Minibinder variants against a putative DNA polymerase domain protein

Target, putative DNA polymerase domain protein: MLFLPYDFETTGLTVHPKAPLGMQPRPIEFAGLLTDGKEILETFEFIINPEIVIEEIITKITGLTNEDLECNPPFINFVPQLKEIFKKTDATIAHNHAFDKNILDYALQREGLTLGDVNFPEINICTVEQTLPIFGRRVKLQELYELYFGKYEQKHRALDDVILLHKVCQQIGVYDIWSK

Starting binder: MTREELAEAFNREHGGSMSGEAREIVRSLQRYHVSGEFDSNEAINQAVYDDLKALHRVDPELFPKYVRFALAVAMA

Backbone model:
Amino acid sequence: MLFLPYDFETTGLTVHPKAPLGMQPRPIEFAGLLTDGKEILETFEFIINPEIVIEEIITKITGLTNEDLECNPPFINFVPQLKEIFKKTDATIAHNHAFDKNILDYALQREGLTLGDVNFPEINICTVEQTLPIFGRRVKLQELYELYFGKYEQKHRALDDVILLHKVCQQIGVYDIWSK
Amino acid sequence: MTREELAEAFNREHGGSMSGEAREIVRSLQRYHVSGEFDSNEAINQAVYDDLKALHRVDPELFPKYVRFALAVAMA
């Protein structure tokens, strides 16, 4: 069974689902890794031009400037790569998976595409939902990581967050329980 | 396996090696994870999380095994 821990950086938070599509946030970075739960087989990183100017607060959070984004291709140019990544994937994993799935779905809708058009997997694992009944509360990914590995100096790389997610999944047994 | 069978297996495997303090923490946690004893969501939130952090401090080798057990119970 092959898993894809992944993350999107975005221009903001999702708003009401009935709001016009243009009011929903846009992806600016994709990071992911393909794993059998033991080995990292591939890693993926795309910087995505949202085709809008982002606010300074987004740059502060993500480390991506408007100049960085403008030098990169728009979302449609990454659709072929995403299709190949998802074709290889049996289950996606994200910390708050509904958010990342919605970001992808809105981006695809802007291009007249669906999640089915990119082979988006049917099995979607949310580590917030997996850990909520264990810890009795929502736990941030950095909190989970630090429980197992000690204090962590935050890096400004999306792929580093996906690696943290992978290591947490190994420790709490997400890969083992879903592979049975 | 049922939640009760998972709990019996966990307690059989680890019960002999637990300190008294770790045993009391595990008993408290299992009221939540196995027996489904709930207060309000907010009260449970803090008590459960505090107990897990205490287990991590008291018995760091048992802590990851307990979290895996709790995941298996949640999925049962």

Binding was never measured, and every structure and outcome below came from a computational prediction.

1. The first mutant was Y49R+L52F, both in binder helix 3. Tyr49 had rested against target Phe135 and Arg137 and hydrogen-bonded to Glu143, while Leu52 had touched target Ile134 and Phe135. The mutant ranked lower, and the starting binder remained the parent sequence. Phe52 kept the leucine's partners, but Arg49 left Phe135 and Glu143 and bonded to the target backbone at Gly136. Losing the aromatic ring beside Phe135 may have contributed, although the edits were not separated.

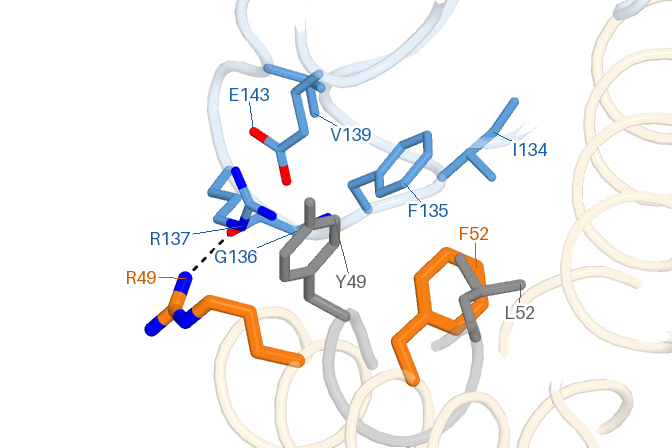
Y49R+L52F, with old side chains in gray, new ones in orange, and target residues including Ile134, Phe135, Arg137 and Glu143 in blue. Here and below, any dashes link polar atoms that lie close in one sampled model; some don't hold up in repeat predictions, and the text doesn't count them.

2. M75E replaced a methionine in binder helix 4 that lay against target Ile177 and Trp178. This edit was expected to reduce affinity and was dropped. Glu75 hydrogen-bonded to target Gln130 and still reached Ile177, but not Trp178. The new polar contact probably failed to compensate for placing a charge on a hydrophobic patch.

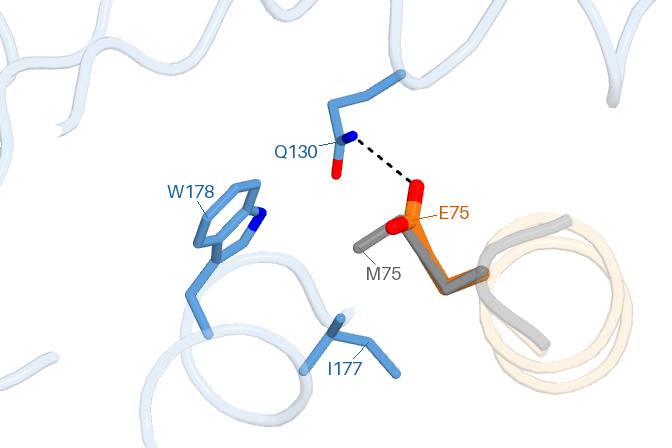
M75E beside target Gln130, Ile177 and Trp178.

3. Y49R+L71N changed Tyr49, the partner of target Phe135, Arg137 and Glu143, along with Leu71 of helix 4, which sat among target Gln130, Ile134, Gly173, Val174 and Ile177. The result was a far poorer predicted binder and was discarded. No reliable pose emerged, so new contacts could not be assigned. A polar amide plausibly suited the leucine's largely nonpolar pocket badly, adding to any cost of Arg49.

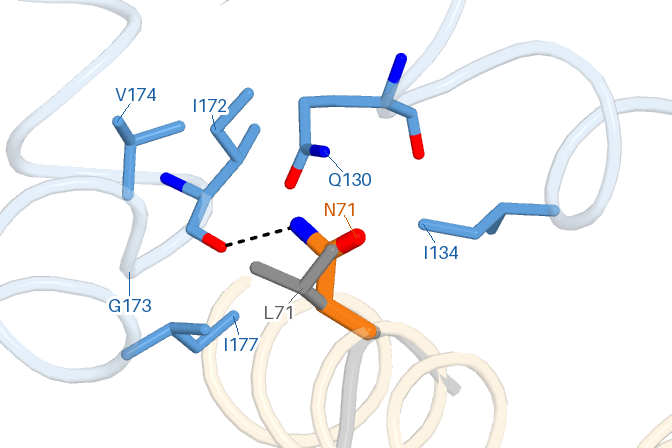
L71N with target Gln130, Ile134, Val174 and Ile177.

4. N45R altered a helix 3 asparagine that touched Gly136 in a target loop. The mutant was superior by the score and became the parent sequence. Arg45 likewise touched only Gly136, so the contacts did not explain the gain.

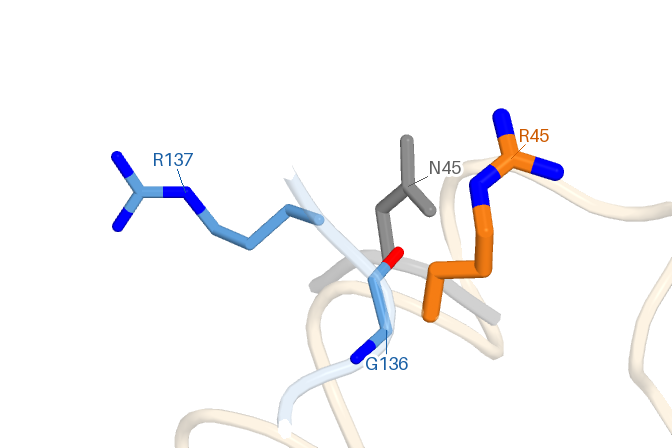
N45R near target Gly136 and Arg137.

5. In Y49W+L52M, the outgoing tyrosine had contacted target Phe135 and Arg137, and the leucine target Ile134 and Phe135. The modelled interface improved, and both edits were carried forward. Trp49 lay against target Phe135, Arg137 and Val139, with a hydrogen bond between its backbone and that of Phe135. Met52 touched Phe135, and binder Val48, His56 and Phe63 gained packing against target Gly136, Leu147 and Phe135, respectively. A broader ring and a flexible neighbor may together have fitted more closely around Phe135.

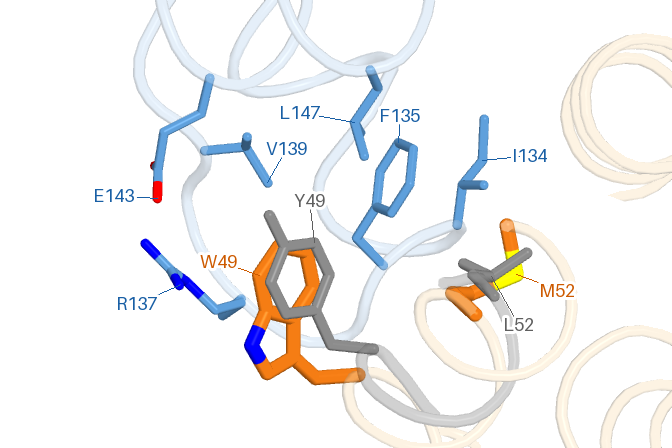
Y49W+L52M with target Ile134, Phe135, Arg137 and Val139.

6. R45K+M52I exchanged the arginine next to target Gly136 and the methionine on target Phe135. The ranking was essentially unchanged, and the parent sequence was retained. Lys45 only grazed Phe135 and Gly136, while Ile52 stayed on Phe135. That target ring gained binder Val67 as a partner, but its residue lost the Phe63 contact and the backbone bond to Trp49. Conserving charge at 45 and hydrophobicity at 52 apparently sufficed.

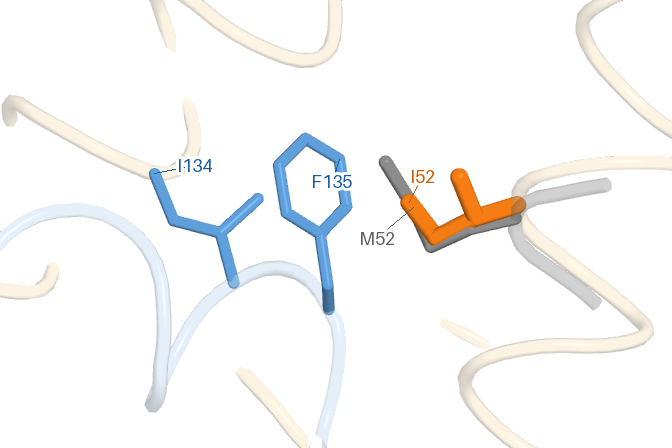
M52I next to target Ile134 and Phe135.

7. F38A+K53M removed a binder loop phenylalanine that touched target Pro133 and Gly136, and a helix 3 lysine with no persistent target contact. The pair was expected to enhance affinity and entered the parent sequence. Ala38 made no lasting contact, whereas Met53 settled against target Phe135 and Leu147. Extending the hydrophobic face of helix 3 was a plausible cause, but neither edit was tested alone.

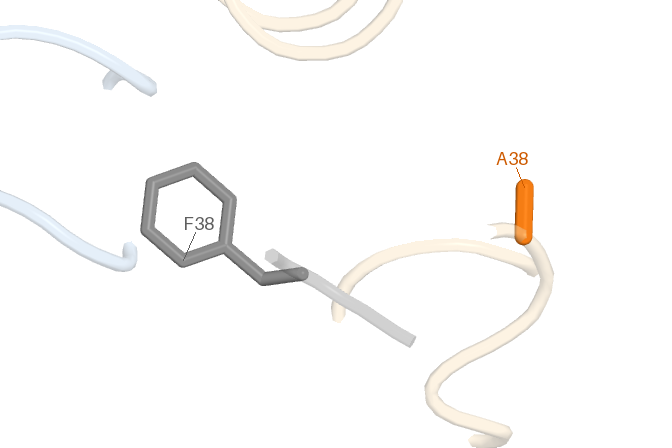
F38A, with the old binder overlaid on the new pose and no target residue near enough to draw.

8. V67L enlarged a helix 4 valine seated against target Ile134 and Ile172. The modelled interface deteriorated sharply, and valine was kept. Leu67 additionally reached target Phe135 and Tyr148, but binder Phe63 lost target Tyr148 and Leu71 lost target Gly173. The extra carbon probably overfilled a tight space and displaced neighboring contacts.

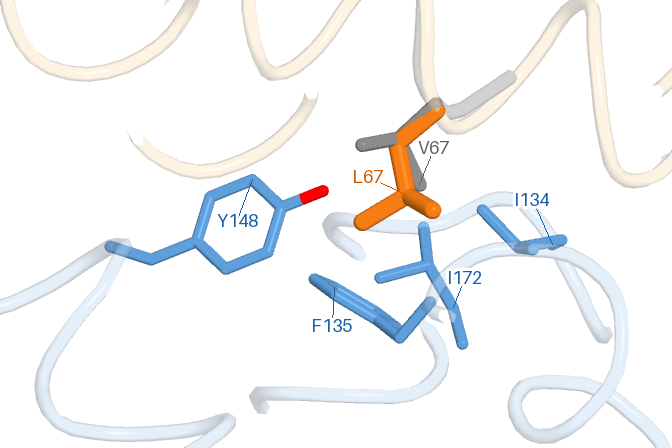
V67L among target Ile134, Phe135, Tyr148 and Ile172.

9. R68N+L71F edited two helix 4 residues. Arg68 had formed a salt bridge with target Asp176, hydrogen-bonded to the backbones of Gln170 and Gln171, and touched Ile172 and Gly173; Leu71 had filled the pocket by target Ile134 and Val174. The mutant ranked far lower and was not kept. Asn68 merely brushed Gln171, Ile172 and Gly173, while Phe71 retained all the leucine's partners. Loss of arginine's reach and charge seemed the likelier cause, though crowding by Phe71 could not be excluded.

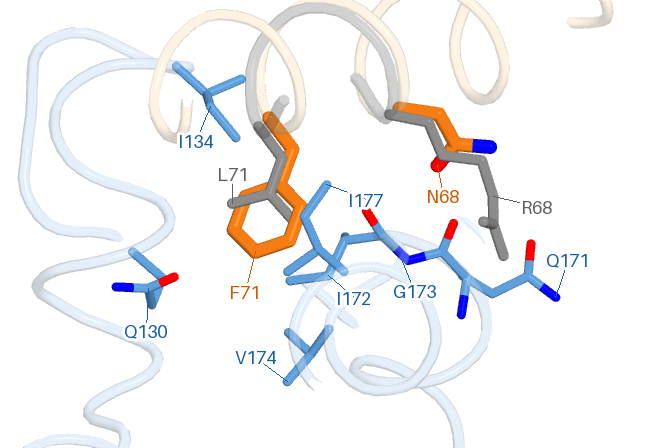
R68N+L71F with target Ile134, Gln171, Ile172, Gly173 and Val174.

10. V67L+R68Y replaced the valine on target Ile134 and Ile172 and the arginine bonded to target Gln170, Gln171 and Asp176. It was markedly inferior by the score and was set aside. Tyr68 hydrogen-bonded to Asp176 and touched target Gly173 and Ile177, but lacked the salt bridge and backbone bonds. The contact changes seen with V67L alone recurred, and since that edit was already very costly, the tyrosine's share was unclear.

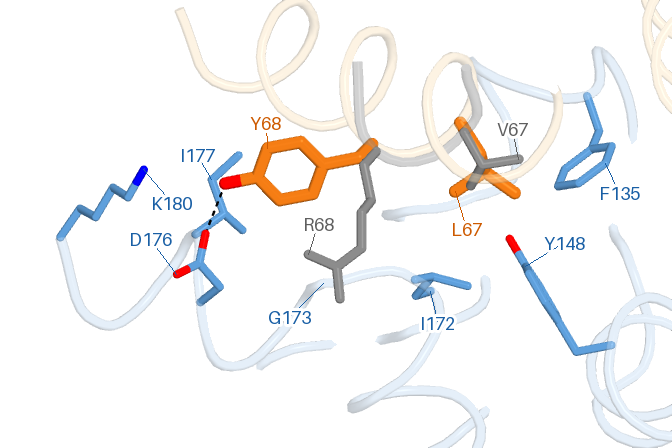
V67L+R68Y near target Phe135, Tyr148, Ile172 and Asp176.

11. W49Y restored the starting tyrosine where tryptophan lay against target Phe135 and Arg137 and shared a backbone hydrogen bond with Phe135. Predicted affinity was about the same, and Trp49 stayed. Tyr49 preserved all these contacts, suggesting that the larger ring was not essential in this parent sequence.

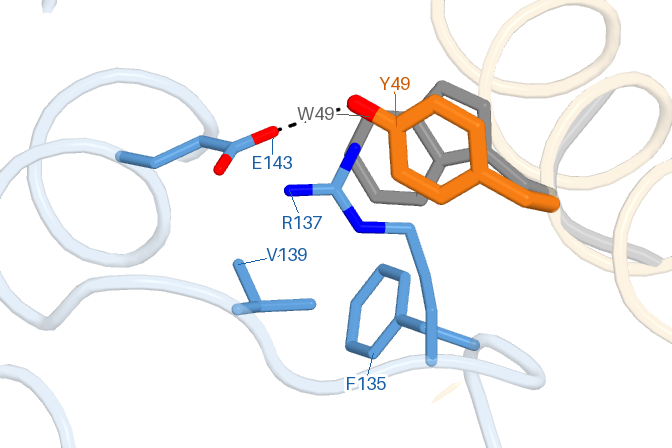
W49Y with target Phe135, Arg137, Val139 and Glu143.

12. W49H put a smaller, more polar ring in place of the same tryptophan on target Phe135 and Arg137. The mutant ranked about level with the parent sequence, which was retained. His49 kept the backbone bond and lost side-chain packing with Phe135, but touched and hydrogen-bonded to Arg137. The added bond may have offset the lost packing.

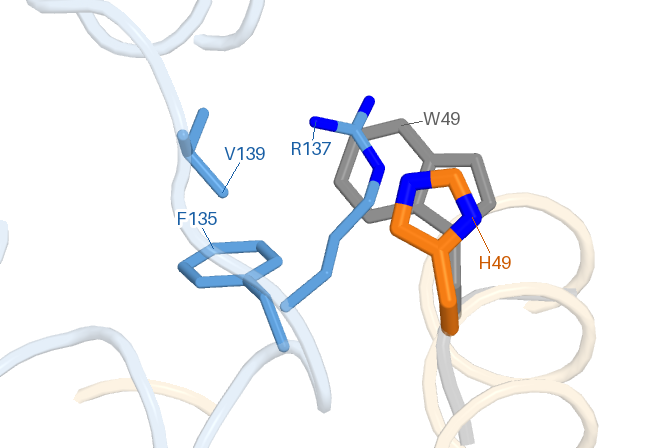
W49H beside target Phe135, Arg137 and Val139.

13. H56D+R68T changed the helix 3 histidine that touched target Leu147 and bonded to its backbone, plus the arginine linked to target Gln170, Gln171 and Asp176. These edits were expected to reduce affinity greatly and were rejected. Asp56 scarcely reached Leu147, and Thr68 touched only target Ile172. Binder Met53, Phe63 and Val67 also lost target Leu147, Tyr148 and Ile134, respectively. Removing both polar anchors probably loosened the hydrophobic packing between them.

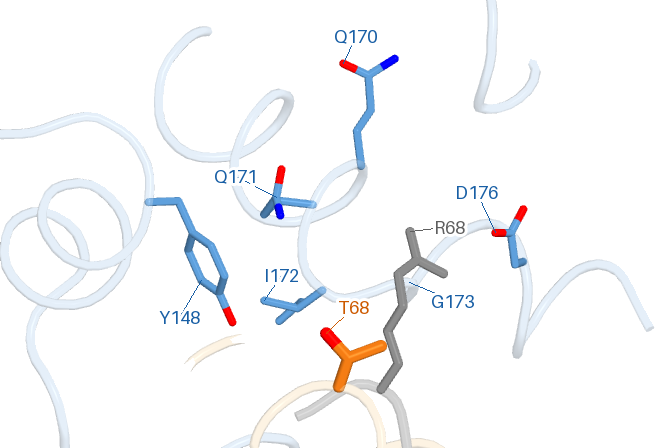
R68T with target Gln170, Gln171, Ile172 and Asp176.

14. A70D+L71R introduced charges into helix 4, where Ala70 had touched target Ile134 and Leu71 had occupied the adjoining pocket. A much poorer predicted binder resulted, and neither edit was kept. Asp70 remained against Ile134. Arg71 hydrogen-bonded to target Gln130 and the backbones of Ile172 and Gly173 but left Ile177, and binder Met75 lost target Trp178. The cost of burying charge likely outweighed the new bonds.

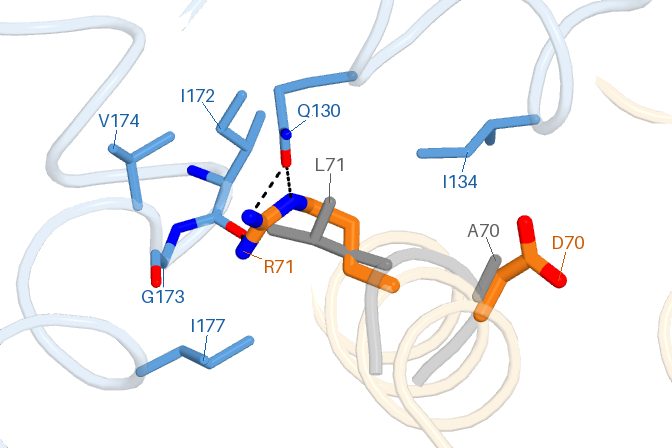
A70D+L71R among target Gln130, Ile134, Ile172, Gly173 and Ile177.

15. W49R substituted arginine for the tryptophan on target Phe135 and Arg137. The mutant was inferior by the score, so tryptophan remained. As in mutant 1, Arg49 bonded to the backbone of target Gly136 and touched Arg137 but abandoned Phe135; here binder Arg45 also lost Gly136. All three ring side chains had kept some link to Phe135, so losing it was a likely cause, perhaps compounded by repulsion from Arg137.

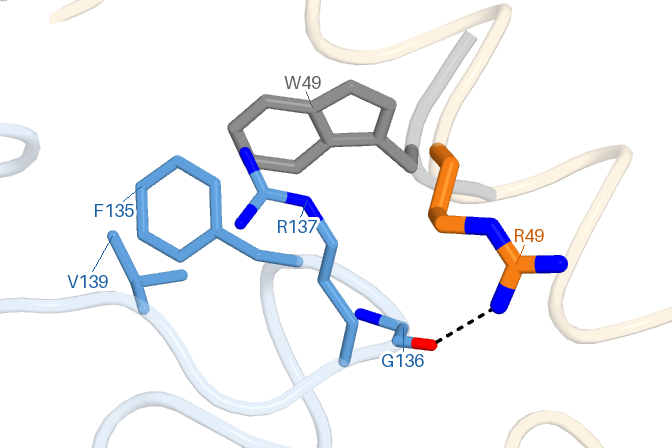
W49R near target Phe135, Gly136, Arg137 and Val139.

16. H33N+V48L altered His33 of helix 2, which touched target Ile134 and bonded to the backbones of Pro133 and Ile134, and Val48 of helix 3, which contacted target Phe135 and Gly136. The modelled interface deteriorated, and the parent sequence stood. Asn33 kept only the Pro133 bond, while Leu48 added Ile134 to the valine's partners. The loss of histidine's hold on Ile134, the leucine's bulk, or both may have been responsible.

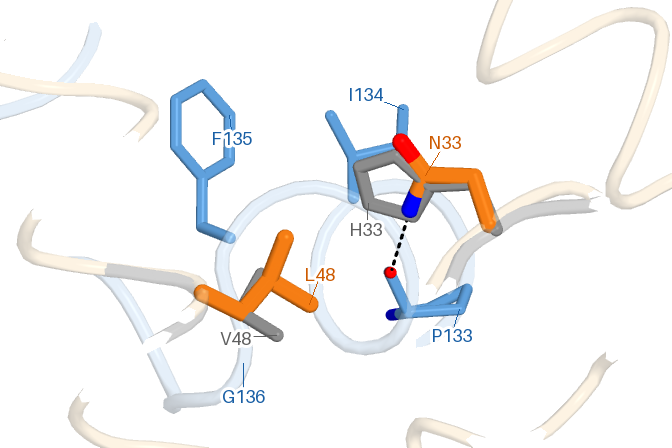
H33N+V48L along target Pro133, Ile134, Phe135 and Gly136.

17. V48T+A72M replaced the valine on target Phe135 and Gly136 and a helix 4 alanine in marginal contact with target Ile177. The mutant was a comparable predicted binder and was not adopted. Thr48 kept both contacts, probably because it resembles valine in shape. Met72 rested against Ile177 without evident net benefit.

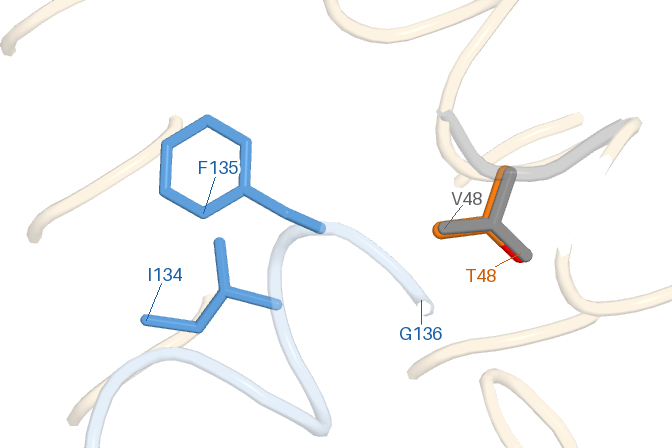
V48T beside target Ile134, Phe135 and Gly136.

The best design was mutant 7, which carried F38A+N45R+Y49W+L52M+K53M, ranked far higher than the starting binder and had a confidently predicted interface.

Final binder: MTREELAEAFNREHGGSMSGEAREIVRSLQRYHVSGEADSNEAIRQAVWDDMMALHRVDPELFPKYVRFALAVAMA

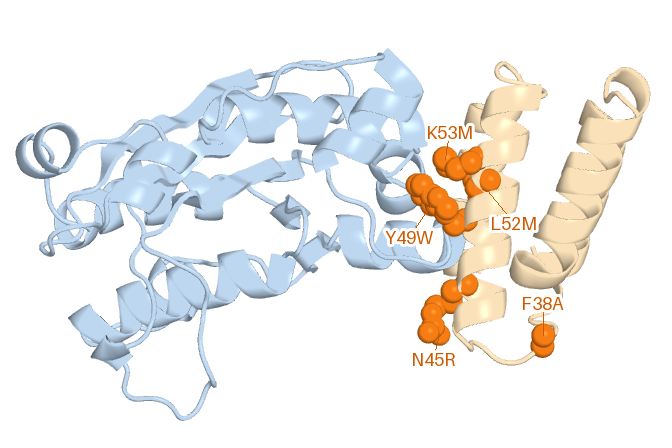
The final complex, with the target in pale blue, the binder in pale orange and side chains that differ from the start as orange spheres.

Overall, the predictions favored hydrophobic cover over target Ile134 and Phe135, extending to Leu147, Tyr148, Ile172, Ile177 and Trp178. On binder helix 3, this meant a valine-sized residue at 48, a ring at 49 (tryptophan, tyrosine or histidine) and nonpolar side chains at 52 and 53, with arginine preferred to asparagine at 45. On helix 4, it meant valine at 67, alanine at 70, leucine at 71 and methionine at 75, alongside the unvaried Phe63 and Pro64.

The predictions also favored keeping binder His33, His56 and Arg68, which hydrogen-bonded to the target backbone, with Arg68 also pairing with target Asp176. The evidence for these three, and for positions 48, 52, 53, 70 and 71, came only from paired edits. The changes to avoid, by these predictions, were extra bulk at 67, arginine at 49, polar or charged side chains at 70, 71 and 75, and shorter replacements for the three polar anchors.